Interviewer: The target is TsaE, a tRNA threonylcarbamoyladenosine biosynthesis protein from a Myxococcales bacterium.

Its sequence: MIGATEGWLLTDAEATRAAGAALGRLVPAGLVLLAEGDLGAGKTTFAQGLARGLGVPPEHYVNSPTFAILQTHPGRVPFHHIDLYRLGDPDEIWALGLDDVLEGDGVSFVEWPERWPELAEGPHLRVHLADGPGGGRRLEITAQGAVAEGVRQAFIAAHGS

The starting minibinder: NKKERKIKMLKKEIKELFELFDIAKELHKKGILNEEQFIEIMTVIFKAMGKAEKALRIVRKAR

The two are predicted to dock like this:
């Protein structure tokens, strides 16, 4: 069913990591994930899960790359963790080759994507985390583009709602 | 025109890949594919979809 909106209630940080891991097992090279949510909403915890699902070794510490803007981890495909919070000049996108990274051989998880609004115009999977009941989190996933929609449907089938 | 025919062909290819995805989901639900096999097939299907989707964007921008 195209257009069905699914939300998931995540009771704790490990539930957030588990949801990320389920998605990480499904994502193909070239997919861009846009992470939305307030500071502290669990975006980095979800990224840790995503890395786990991609097979990033557990001894690799996954944290927001902040000053570096981009950090790449080895997995089933390379995992590009991008944090645009400190993006100063839009020319930095091209100077760092971020557009080439997104088109390349890995999966990209982009925090603070509103700093690069053109990302929302192309194909992507949007991962939205918000506060949920009982101190948990609410996860919503929406897709733009055929690959993203396929991944979303596979996640629904495997993870339930 | 030739541009519109190319777009239609690529959209048909994506639709056919979705049909294969639906088959893979059904085989997984029936237990014919285990989780690892399902992920392997899904990876192949999504890779092909990605190539078609990229080609579609290029053709749409061509003038």
């Amino acid at each position: 069913m195209i257009g069905a909106t699914e939300g998931w209630l995540l009771t704790d940080a490990e539930a957030t990591r588990a949801a990320g891991a389920a998605l990480g097992r499904l994502v193909p090279a070239g997919l861009v994930l846009l992470a939305e949510g307030d500071l502290g909403a669990g975006k980095t915890t979800f990224a840790q899960g995503l890395a786990r699902g991609l097979g990033v070794p557990p001894e690799h510490y996954v944290n927001s790359p902040t000053f570096a803007i981009l950090q790449t981890h080895p997995g089933r495909v390379p995992f590009h963790h991008i944090d645009l919070y400190r993006l100063g000049d839009p020319d930095e996108i091209w100077a760092l080759g971020l557009d080439d990274v997104l088109e390349g051989d890995g999966v990209s998880f982009v925090e603070w994507p509103e700093r690069w609004p053109e990302l929302a115009e192309g194909p992507h999977l949007r991962v939205h985390l918000a506060d949920g009941p009982g101190g948990g989190r609410r996860l919503e996933i929406t897709a733009q583009g055929a690959v993203a929609e396929g991944v979303r449907q596979a996640f629904i089938a495997a993870h339930g709602s | 025109n030739k541009k519109e025919r190319k777009i239609k062909m690529l959209k048909k290819e994506i639709k056919e890949l979705f049909e294969l995805f639906d088959i893979a989901k059904e085989l997984h639900k029936k237990g014919i594919l285990n989780e690892e096999q399902f992920i392997e097939i899904m990876t192949v299907i999504f890779k092909a979809m990605g190539k078609a989707e990229k080609a579609l964007r290029i053709v749409r921008k061509a003038r």

Where do they meet?

Designer: Two binder helices lie against the target's largely nonpolar A146 to A158 helical stretch. The site also includes target R25, L26, P28, R76, E103, P123 and G145. Every structure and outcome here is computed, not measured.

Interviewer: Each edit changes the binder. Which way does predicted binding move with T43->R?

Designer: Sharply upward, so it is kept. On helix 2, T43 has no stable partner, whereas arginine reaches the backbone of target R25 with a hydrogen bond and rests against target R76. Binder F38 also gains target A154, A157 and A158. These gains apparently outweigh the positive charge near R76.

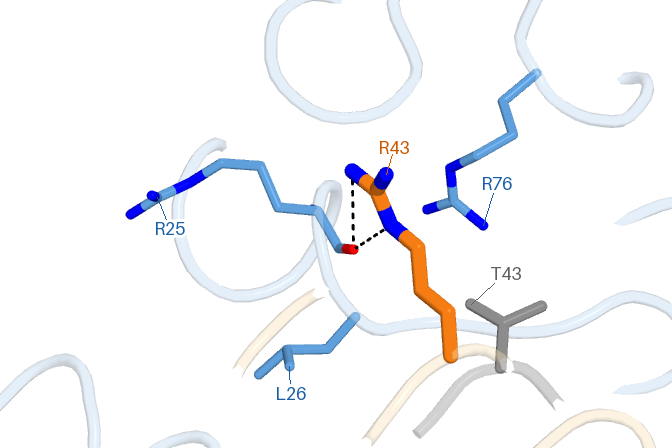
T43->R beside target R25, L26 and R76, with the old side chain gray, the new orange and target residues blue. Dashes in these pictures mark polar contacts in a single prediction; the text goes by what most predictions agree on, which may be fewer bonds.

Interviewer: How does the I39->M variant rank against the best design so far?

Designer: Below it in predicted binding, so I39 stays. Both side chains touch target R25 and L26, but binder F38 loses its alanine contacts. Branched isoleucine may position the helix better than flexible methionine.

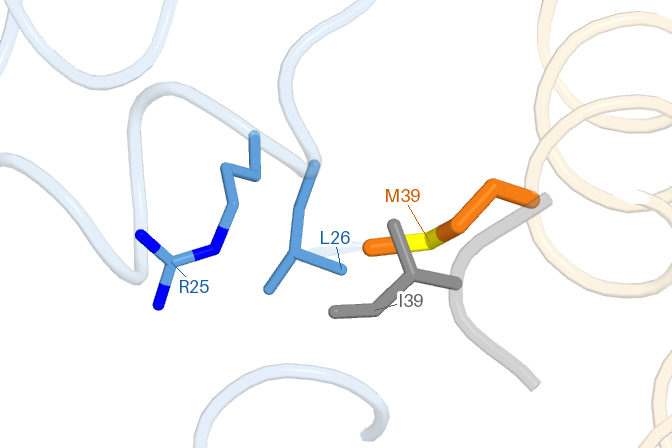
I39->M beside target R25 and L26.

Interviewer: Is the predicted effect of E36->D on affinity positive, negative or null?

Designer: Essentially null, so it is not adopted. Aspartate makes a salt bridge to target R25 that glutamate lacks, perhaps only repaying the cost of shedding water.

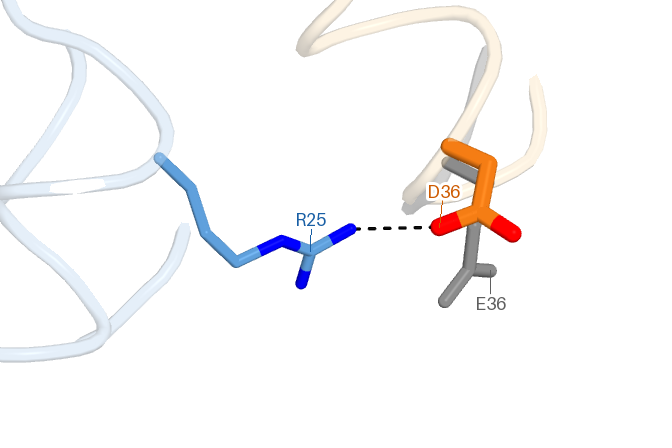
E36->D beside target R25.

Interviewer: Is looser binding expected after I14->F, F38->N and F46->Y?

Designer: Yes, much looser, and the variant is dropped. Beforehand, I14 grazes target A146, F38 covers the target alanines, and F46 nestles among target L26, P28, G150, V151 and A154. Added polarity may suit these surfaces poorly, but the variant has no reliable placement to examine.

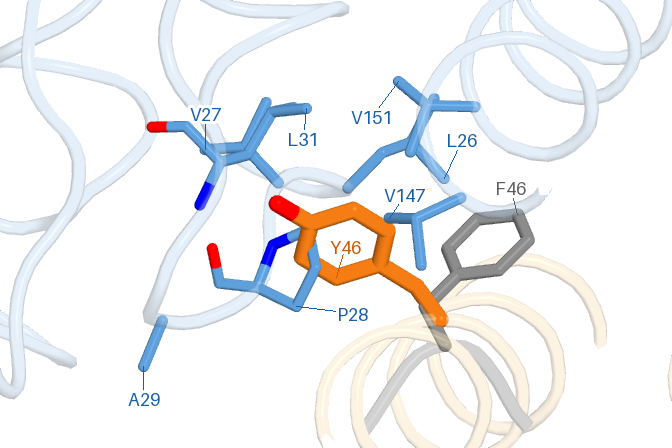
F46->Y overlaid on the earlier pose, near target L26, P28 and V151.

Interviewer: Up, down or flat: modelled binding after F18->Y, F38->L and F46->Y?

Designer: Far down, so none is kept. F18 normally lies against target A146 and G150. The tyrosines bring hydroxyls to nonpolar contacts and leucine removes a ring, but the new pose is uncertain and the cause unresolved.

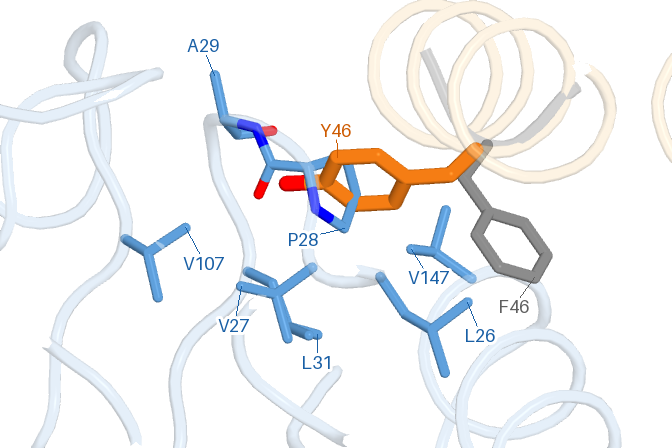
F46->Y overlaid on the earlier pose, near target L26, P28 and V147.

Interviewer: Where does predicted binding go with E35->H, I39->L and E53->Q?

Designer: Steeply downward, and all are discarded. E35 pairs with target R25, I39 touches target R25 and L26, and E53 hydrogen-bonds to the target's A146 backbone. Losing the carboxylates could matter, though no dependable pose shows what replaces them.

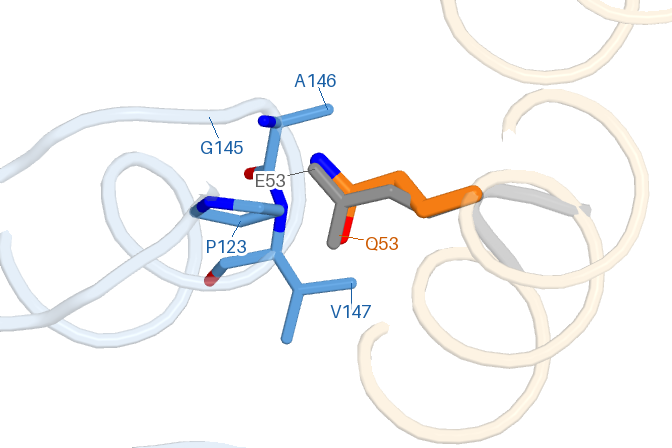
E53->Q overlaid on the earlier pose, near target P123, A146 and V147.

Interviewer: How does F46->K rank in computed binding?

Designer: Far below the best design so far, so F46 stays. The variant cannot be placed reliably, but this edit stands alone. Lysine probably fails because it puts a charge where the ring fills a hydrophobic patch around target L26, P28 and V151.

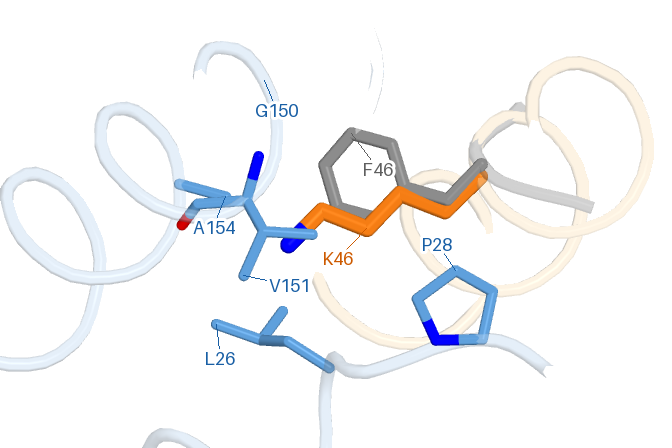
F46->K overlaid on the earlier pose, near target L26, P28, G150, V151 and A154.

Interviewer: What effect on affinity is predicted for F18->L, M42->Q and E53->W?

Designer: A strongly negative one, so they are dropped. M42 touches target L26 and A154, which may disfavor polar glutamine, and tryptophan may crowd E53's spot beside target A146. Without a trustworthy pose, these remain guesses.

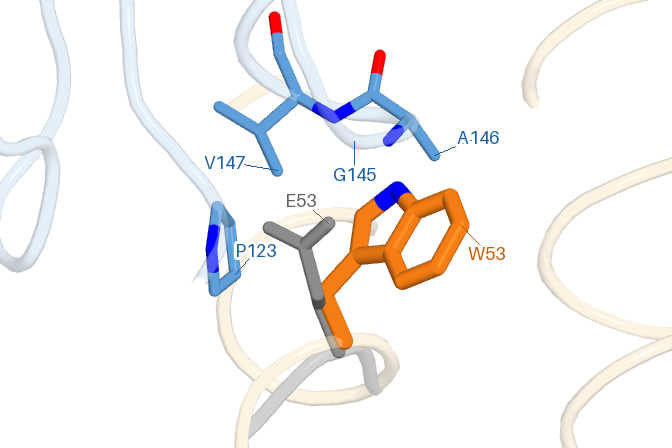
E53->W overlaid on the earlier pose, near target P123, A146 and V147.

Interviewer: Is the target expected to be held less tightly after F18->Y, I39->D and E53->I?

Designer: Yes, far less, and none carries forward. Aspartate brings charge to I39's contact with target L26, and isoleucine's side chain cannot make E53's hydrogen bond. Either could hurt, as could the tyrosine; the new arrangement is uncertain.

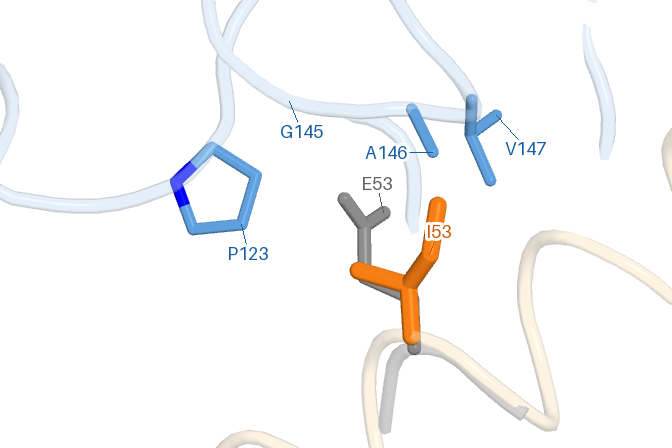
E53->I overlaid on the earlier pose, near target P123, A146 and V147.

Interviewer: Up, down or flat: predicted binding after H28->F, E35->L and E36->D?

Designer: Up, and all three join R43. H28 only brushes target A157, while F28 rests on target A158. L35 keeps that position's contact with A158 but gives up the salt bridge to target R25, which D36 now supplies. Since E36->D alone is neutral, the gain plausibly comes from the nonpolar edits or the combination.

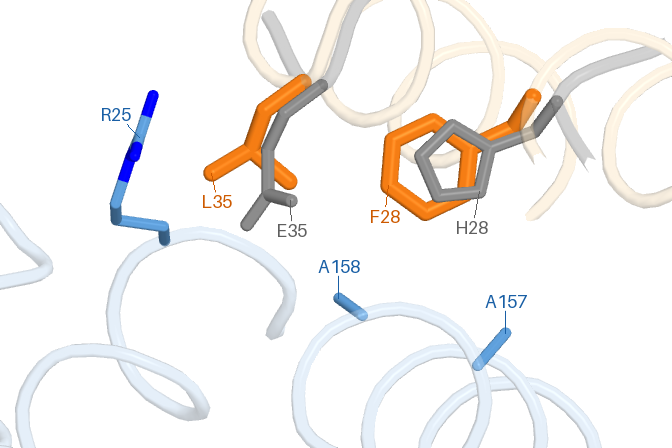
E35->L and H28->F beside target R25, A157 and A158.

Interviewer: Which way does modelled binding move with E53->S?

Designer: Far downward, so E53 stays. Glutamate lies against target P123 and V147 and hydrogen-bonds to the A146 backbone, while serine merely skims A146 and V147. Exposed backbone amides at the start of a helix suit a carboxylate, and serine probably lacks both the reach and the charge.

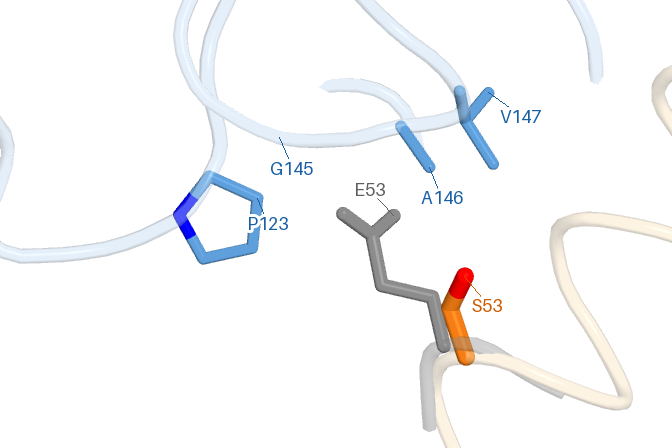
E53->S beside target P123, G145, A146 and V147.

Interviewer: Where does the variant with F46->L, K54->E and R57->Y rank?

Designer: Far below the best design so far in predicted binding, and it is set aside. F46's hydrophobic contacts vanish, as do K54's faint contact and R57's salt bridge with target E103. The binder shifts and none of the replacements finds a lasting partner, so blame cannot be divided.

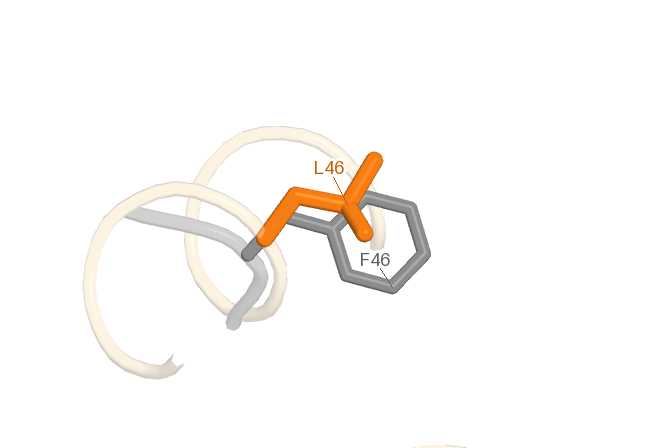
F46->L with the old binder overlaid on the new pose and no target residue close enough to draw.

Interviewer: Is the computed effect of F21->L, V44->G and R57->I on affinity positive, negative or null?

Designer: Strongly positive, and all are kept. L21 retains target Q153 and trades A154 for G150. I57 retains target P123 but loses the E103 salt bridge, and position 44 has no stable contact either way. Binder M49 gains target A146 and V147, and E53 adds packing against A146. Smaller side chains may let the helices settle better, but no single edit can be credited.

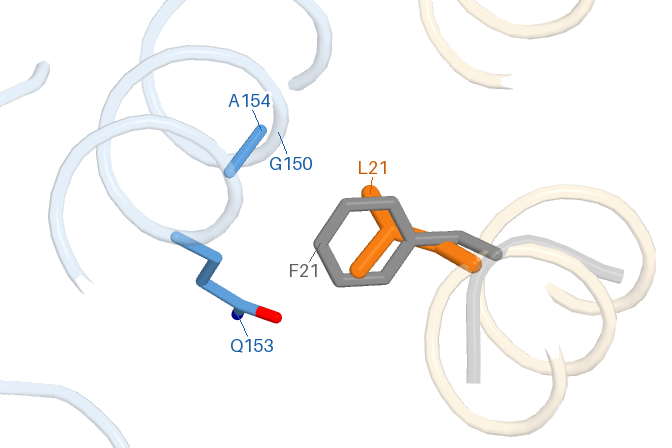
F21->L beside target G150, Q153 and A154.

Interviewer: Is weaker binding predicted after L21->N, M49->F and K54->Y?

Designer: Yes, much weaker, so they are rejected. N21 swaps leucine's packing for a hydrogen bond to target Q153, F49 still meets target A146 and V147, and Y54 loses lysine's slight touch on target E103. Binder F18, M42 and F46 all lose some packing, suggesting a disturbed fit across the core.

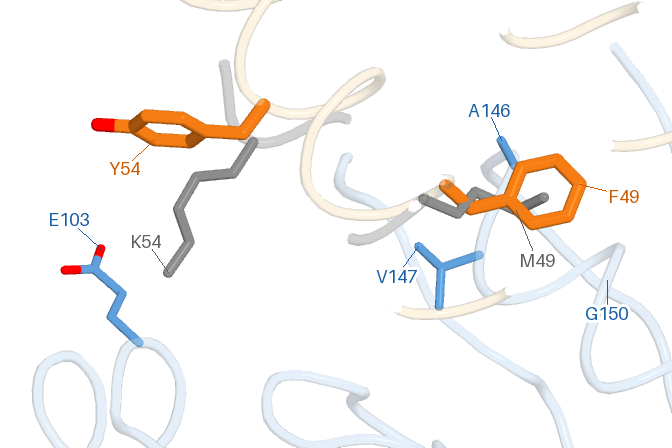
M49->F and K54->Y beside target E103, A146, V147 and G150.

Interviewer: Up, down or flat: expected binding after F18->K, K25->Y and F28->E?

Designer: Far down, and none is retained. F18 covers target A146, E149 and G150, whereas lysine hardly reaches A146. E28 abandons target A157 and A158. Y25 hydrogen-bonds to the target's A154 backbone, replacing K25's bond to Q153. Exchanging rings for charges over this surface is a likely cost.

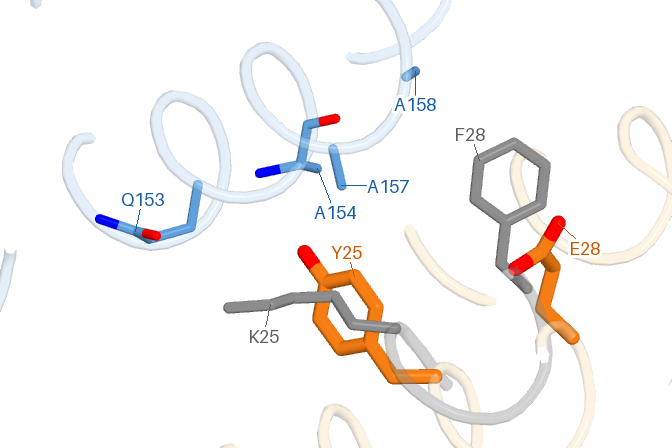
K25->Y and F28->E beside target Q153, A154, A157 and A158.

Interviewer: Which direction does predicted binding take with F38->E?

Designer: Downward, so F38 stays. Glutamate loses the ring's contacts with target A154, A157 and A158, whose methyl groups presumably offer a charge little. Binder F28 also loses its packing, and K25 its hydrogen bond.

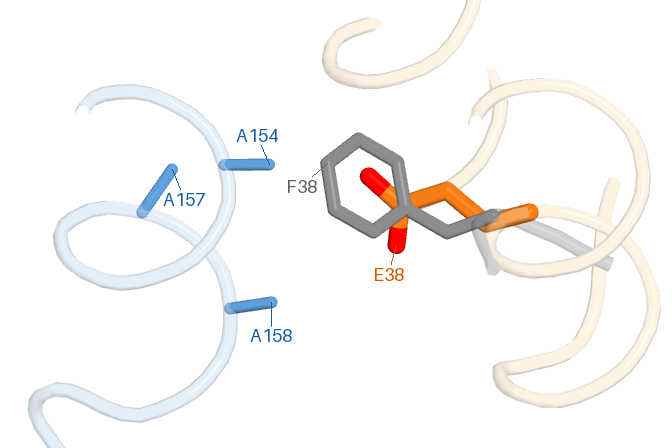
F38->E beside target A154, A157 and A158.

Interviewer: Which design is best overall?

Designer: The one carrying F21->L, H28->F, E35->L, E36->D, T43->R, V44->G and R57->I. It is predicted to bind far better than the start, with a confidently modelled interface.

Its sequence: NKKERKIKMLKKEIKELFELLDIAKELFKKGILNLDQFIEIMRGIFKAMGKAEKALIIVRKAR

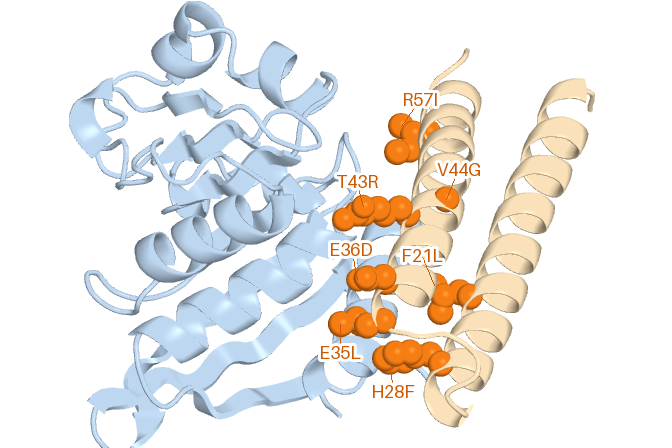
The whole final complex, with the target pale blue, the binder pale orange and side chains that differ from the start as orange spheres.

Interviewer: What does this target want from a binder?

Designer: The predictions favor nonpolar cover for its alanine- and glycine-bearing helix. Binder F46 fills the central patch, flanked by I39 and M42. F28 and F38 cover the end near target A158, while F18, L21 and M49 cover the stretch from target A146 to Q153. Two long polar side chains anchor to target backbone: binder R43 at R25, and binder E53 at A146 and V147.

Single edits argue against lysine at 46, glutamate at 38, methionine at 39 and serine at 53. Combined edits suggest, less firmly, keeping 18, 21, 28 and 42 nonpolar. Salt bridges appear secondary: adding one to target R25 changes little alone, and the best design has none to target E103. The predictions favor keeping the hydrophobic fit and both backbone anchors intact.